# Mutating a minibinder against a bacterial DNA-binding protein

Target, a bacterial DNA-binding protein (possibly one domain of it): MNTVVLEVRSLTDTLADAVQAMKTGRAEKEVRISFATPELLWKVLTAKRWELLKAMCGAGPISIREAARRVHRDVKAVHGDITALLNVGILSRVADGSVEFPFEAIKVEFMLQAV

Starting binder: DDYLVPFLLVRAVLGSEDYSELKREIIKVLKEDEDIDDPKVREFIEFLENDDDESNYEILKRFIKGYV

All structures and effects on binding described here come from computer prediction, not laboratory measurement.

## Candidate 1

Q: What does F44Y+R62N+Y67P do to the starting binder?

A: Predicted binding is reduced, and the candidate cannot be placed reliably on the target. Originally, binder F44 in helix 3 rests on target L15 and V19, and R62 in helix 4 hydrogen-bonds to the backbone of target E28. Y67, in the binder's tail, bonds to the target backbone at R9 and L11 and lies against nearby residues. Any of the mutations could be responsible. The starting binder remains the template, the best design so far.

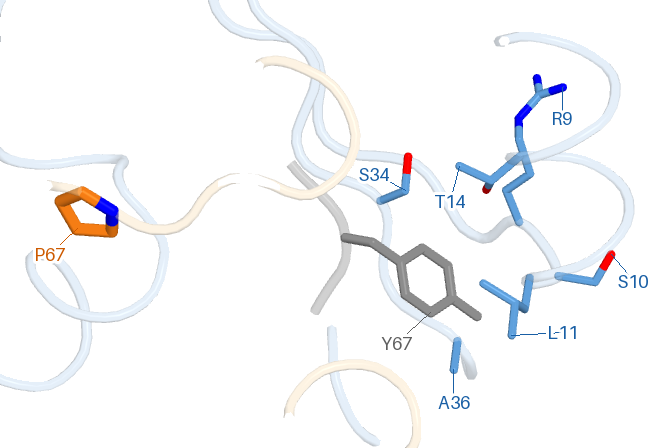
Y67P, overlaid on the earlier pose near target R9, L11 and S34, with the old side chain gray, the new one orange and target residues blue. Dashes in these pictures mark polar contacts in a single prediction; a bond that most other predictions lack is treated as absent in the text.

## Candidate 2

Q: What happens with V10R in helix 1?

A: Predicted binding is improved. The valine has no lasting contact with the target, while the longer, charged arginine just reaches target N87. So faint a contact hardly explains the gain. V10R enters the template.

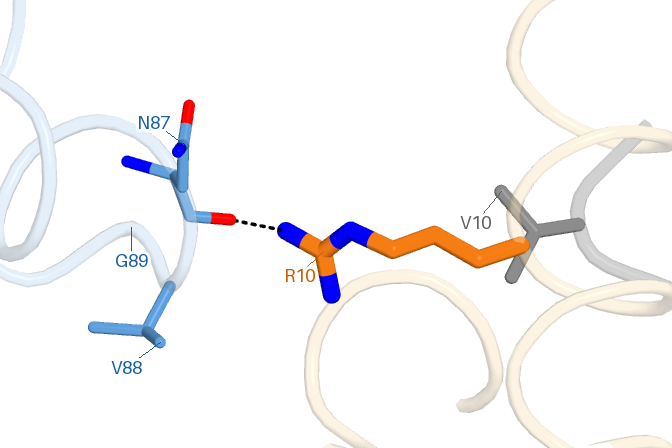
V10R beside target N87, V88 and G89.

## Candidate 3

Q: How does Y67L fare in the tail?

A: The predicted effect is positive. Leucine gives up tyrosine's hydrogen bonding and its contacts with target S10, S34 and A36, but keeps target L11 and T14. Binder V5 now meets target L11, and binder V68 meets target L40. A smaller nonpolar side chain may let its neighbors settle closer. Y67L is carried forward.

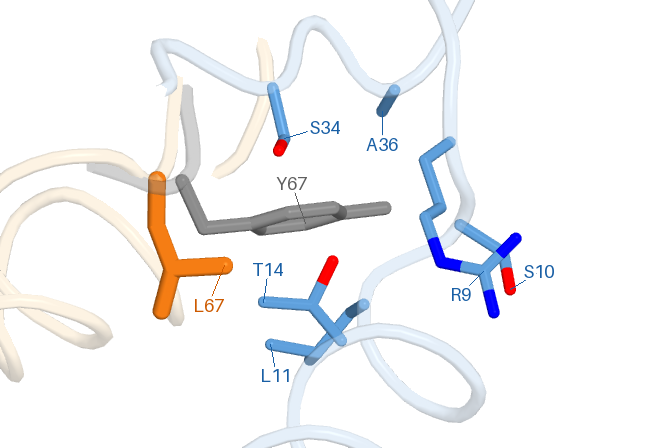
Y67L among target S10, L11, T14, S34 and A36.

## Candidate 4

Q: What comes of P6R+D53K+F63K?

A: Predicted binding is improved. In helix 1, R6 hydrogen-bonds to the backbone of target R9 and S34 and leans on target A36, where proline had no stable contact. K53, in a loop, grazes target M22 and K23, which aspartate did not engage. In helix 4, F63 lay against target D17, A18 and A21; K63 lies along T14, D17 and A18 and forms salt bridges with D17 and E28. Binder N56 also gains a hydrogen bond to the backbone of target M22.

Lysine plausibly suits this acidic patch, but no mutation can be credited alone. All three join the template.

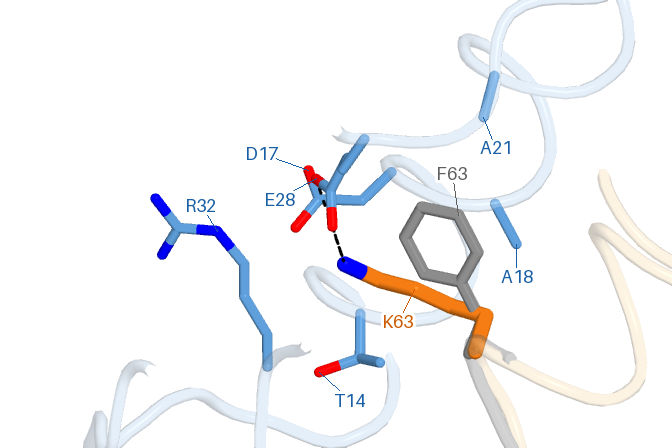
F63K with target T14, D17, A18, A21 and E28.

## Candidate 5

Q: What is the effect of D2L+R6L+K40R?

A: Predicted binding is greatly reduced. Near the binder's N-terminus, L2 touches target L11 as aspartate did. L6 cannot make arginine's side-chain hydrogen bonds and only skims target L11 and A36. In helix 3, R40 keeps the salt bridge to target D13 but loses lysine's contacts with T12 and A16. Either loss could contribute. The template is retained.

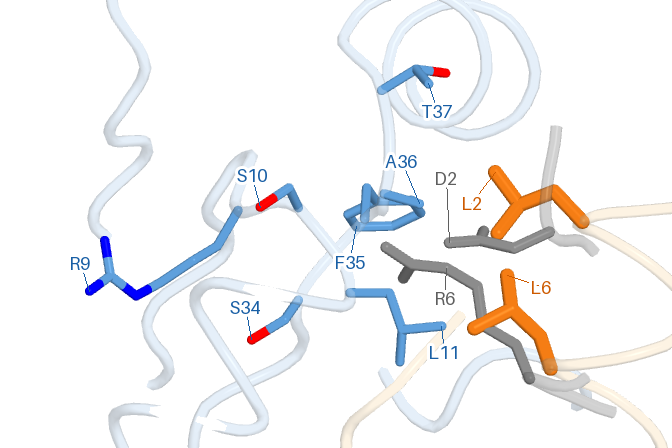
R6L and D2L near target R9, L11, S34 and A36.

## Candidate 6

Q: How does the template respond to V5T+D38E+I64M?

A: Predicted binding is essentially unchanged. T5, similar in shape to valine, still touches target L11. Loop residue 38 loosens its contact with target T12, while M64 in helix 4 sits against target L15, which isoleucine only brushed. Binder E43 loses its salt bridge to target K23. Gains and losses may cancel, and nothing is carried forward.

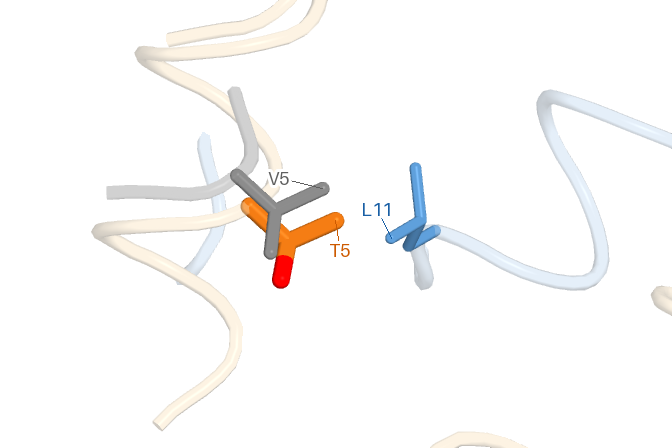
V5T next to target L11.

## Candidate 7

Q: What about D38E alone?

A: The predicted effect is negative. The longer glutamate still meets target T12, but binder K40 loses target A16, and V41 loses T12, despite new contacts elsewhere. The extra length may disturb the start of helix 3, a cost the other mutations in candidate 6 perhaps offset. The template keeps D38.

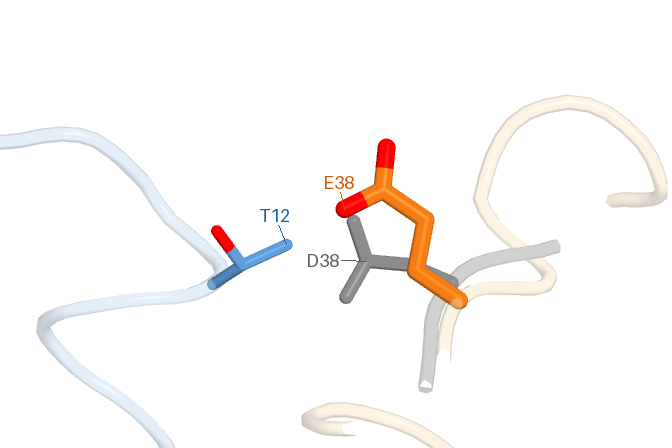
D38E next to target T12.

## Candidate 8

Q: What does L14K in helix 1 do?

A: It leaves predicted binding about the same. Neither leucine nor lysine engages the target consistently, so the added charge has no evident partner there. The template stays.

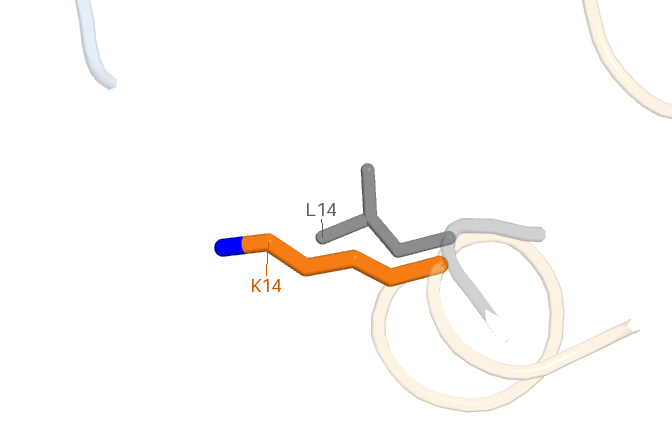
L14K, with no target residue close enough to draw.

## Candidate 9

Q: What follows from F44I+K53Q+V68L?

A: The predicted effect is strongly negative. I44 keeps target L15 and V19 and adds A16, while Q53 loses lysine's faint contacts. At the C-terminus, L68 keeps valine's contacts with target I33, F35 and V88 and its backbone bond to S34. However, binder D38 and V41 both leave target T12. Reshaped nonpolar side chains may shift the fit, though the cause is not isolated. None is adopted.

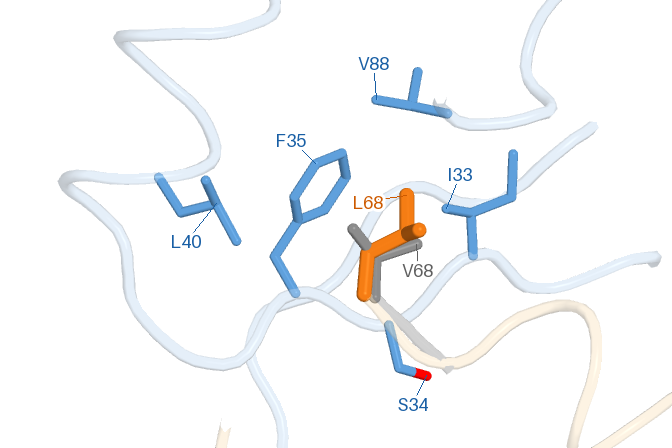
V68L among target I33, S34, F35 and V88.

## Candidate 10

Q: How does D1S+R62H+G66S turn out?

A: Predicted binding is reduced. S1 loses a marginal contact with target T37. The shorter H62 gives up arginine's hydrogen bonds to the backbone of target E28 and K29, along with its contact with V31. S66, ending helix 4, preserves glycine's backbone bond to target S34. Losing arginine's reach is a plausible but unproven cause. The template stands.

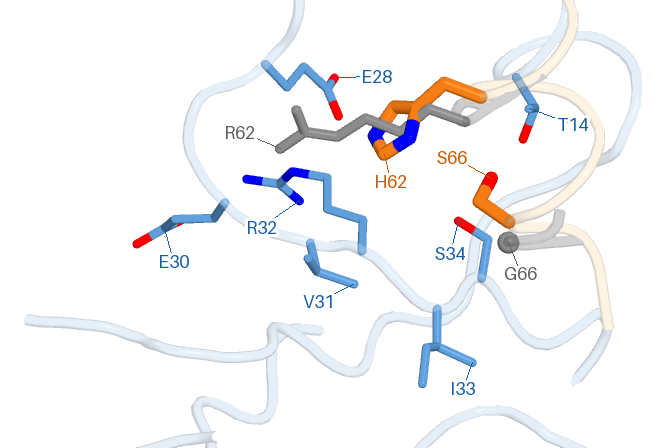
G66S and R62H near target E28, V31 and S34.

## Candidate 11

Q: What happens with L60Y in helix 4?

A: Predicted binding is sharply reduced. Tyrosine touches target M22 as leucine did, but binder N56 loses its bond to that residue's backbone, and binder D2 loses target L11. The bulky, polar-tipped ring probably fits poorly around the methionine. L60 stays.

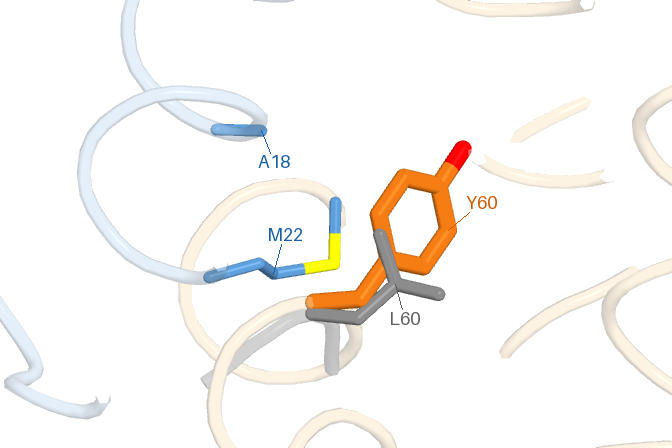
L60Y beside target A18 and M22.

## Candidate 12

Q: What does R6F+Y19V+G66S bring?

A: The predicted effect is negative, by a wide margin. F6 rests on target L11 and A36 but lacks arginine's bonds to the target backbone. V19 in helix 2 drops tyrosine's light contact with target M22, and S66 again keeps the bond to target S34. As in candidate 5, a nonpolar residue 6 accompanies a large loss, suggesting that arginine matters, although both candidates carry other mutations. The template is kept.

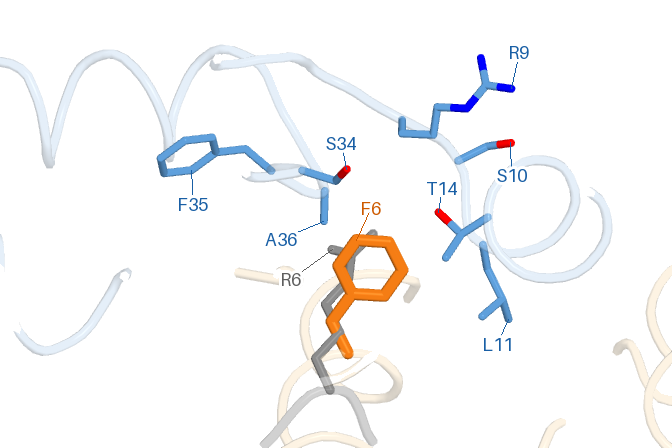
R6F near target R9, L11, S34 and A36.

## Candidate 13

Q: How does K31R in helix 2 compare?

A: Predicted binding is effectively unchanged. The positive charge is conserved, and neither side chain holds a contact with the target. K31 remains.

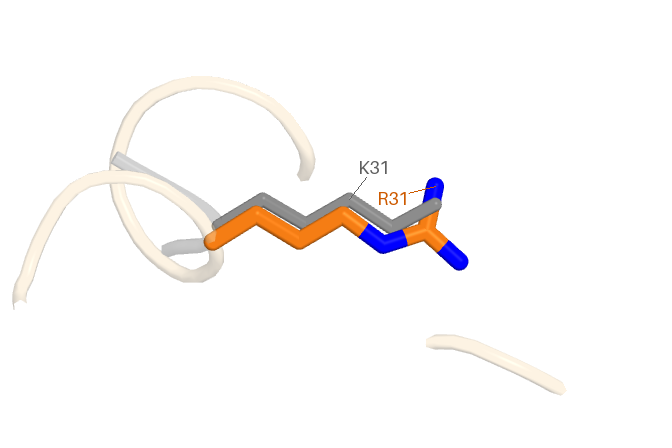
K31R, with no target residue within drawing range.

## Candidate 14

Q: What results from F47Q in helix 3?

A: The predicted effect is neutral. Glutamine keeps phenylalanine's contacts with target V19 and M22 but loses K23. Binder F44 gains target A18 and M22, perhaps compensating for the missing ring. The template keeps F47.

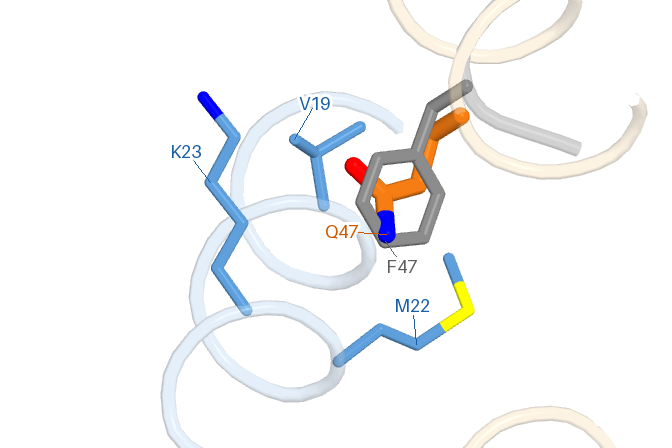
F47Q against target V19, M22 and K23.

## Candidate 15

Q: What does K40Y+E43D+I59T do?

A: Predicted binding is reduced. Uncharged Y40 forfeits the salt bridge to target D13 and only brushes T12 and A16. The shorter D43 loses the bridge to target K23. In helix 4, T59 keeps target A21 and M22 but no longer covers the target's G25–A27 loop. Each mutation removes contacts, so their shares cannot be separated. All are discarded.

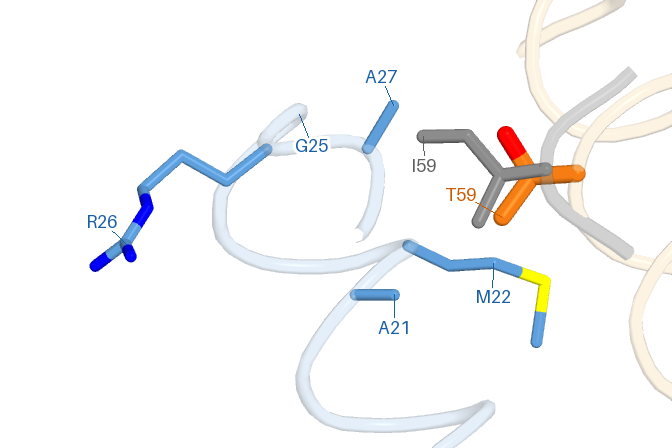
I59T near target A21, M22 and the G25–A27 loop.

## Candidate 16

Q: What is the outcome of N56I in helix 4?

A: The predicted effect is negative. Isoleucine still touches target M22 but has no amide to hydrogen-bond with its backbone, which probably accounts for the drop. Binder F47 also loses target V19. N56 stays.

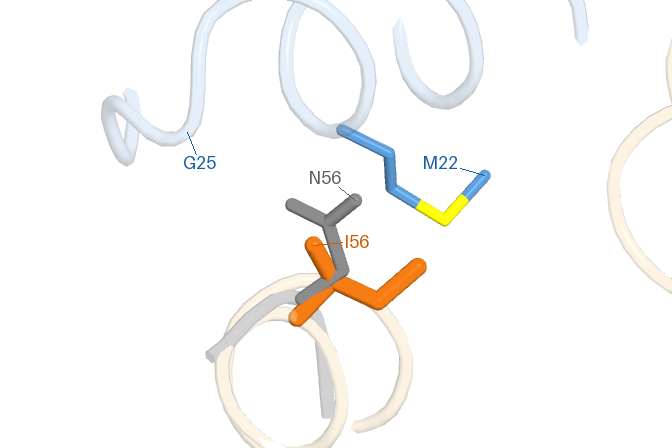
N56I beside target M22 and G25.

## The resulting design

The best design overall is candidate 4, carrying P6R+V10R+D53K+F63K+Y67L. Its interface is modelled with confidence, and its predicted binding is greatly improved over the start.

Final binder: DDYLVRFLLRRAVLGSEDYSELKREIIKVLKEDEDIDDPKVREFIEFLENDDKESNYEILKRKIKGLV

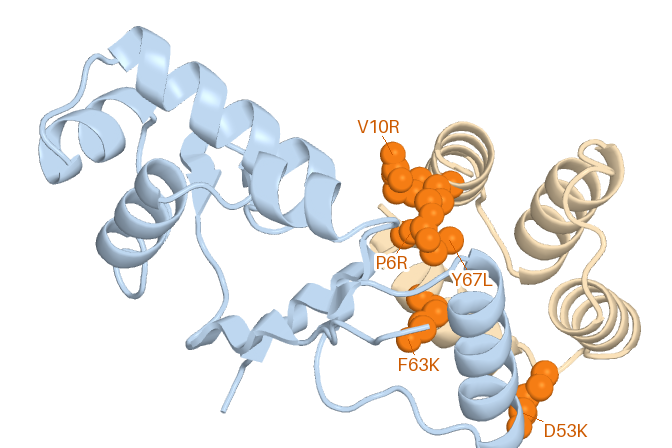
The whole final complex, with the target pale blue, the binder pale orange and side chains that differ from the start as orange spheres.

## What this target wants from a binder

The predictions favor well-fitted nonpolar side chains along the target helix from L11 to M22, supplied by binder L30, V41, F44, L48, I59, L60 and L67. Leucine is preferred to tyrosine at both 60 and 67, while position 47 tolerates glutamine. In the tail, binder V68 covers target I33, F35 and V88, and the backbones of G66 and V68 bond to target S34.

Around this core, the favored design has hydrogen-bond donors facing the target backbone: binder R6, N56 and R62. It also matches charges, pairing binder K40 with target D13, K63 with D17 and E28, and E43 with K23. Among these, only N56 is tested alone. Arginine is also preferred to valine at binder position 10, for unclear reasons.

The predictions argue against a bulky ring at 60, a longer acid at 38, and nonpolar replacements at 56 and probably 6. The swaps tried at binder positions 14 and 31, which lack target contacts, make no appreciable difference.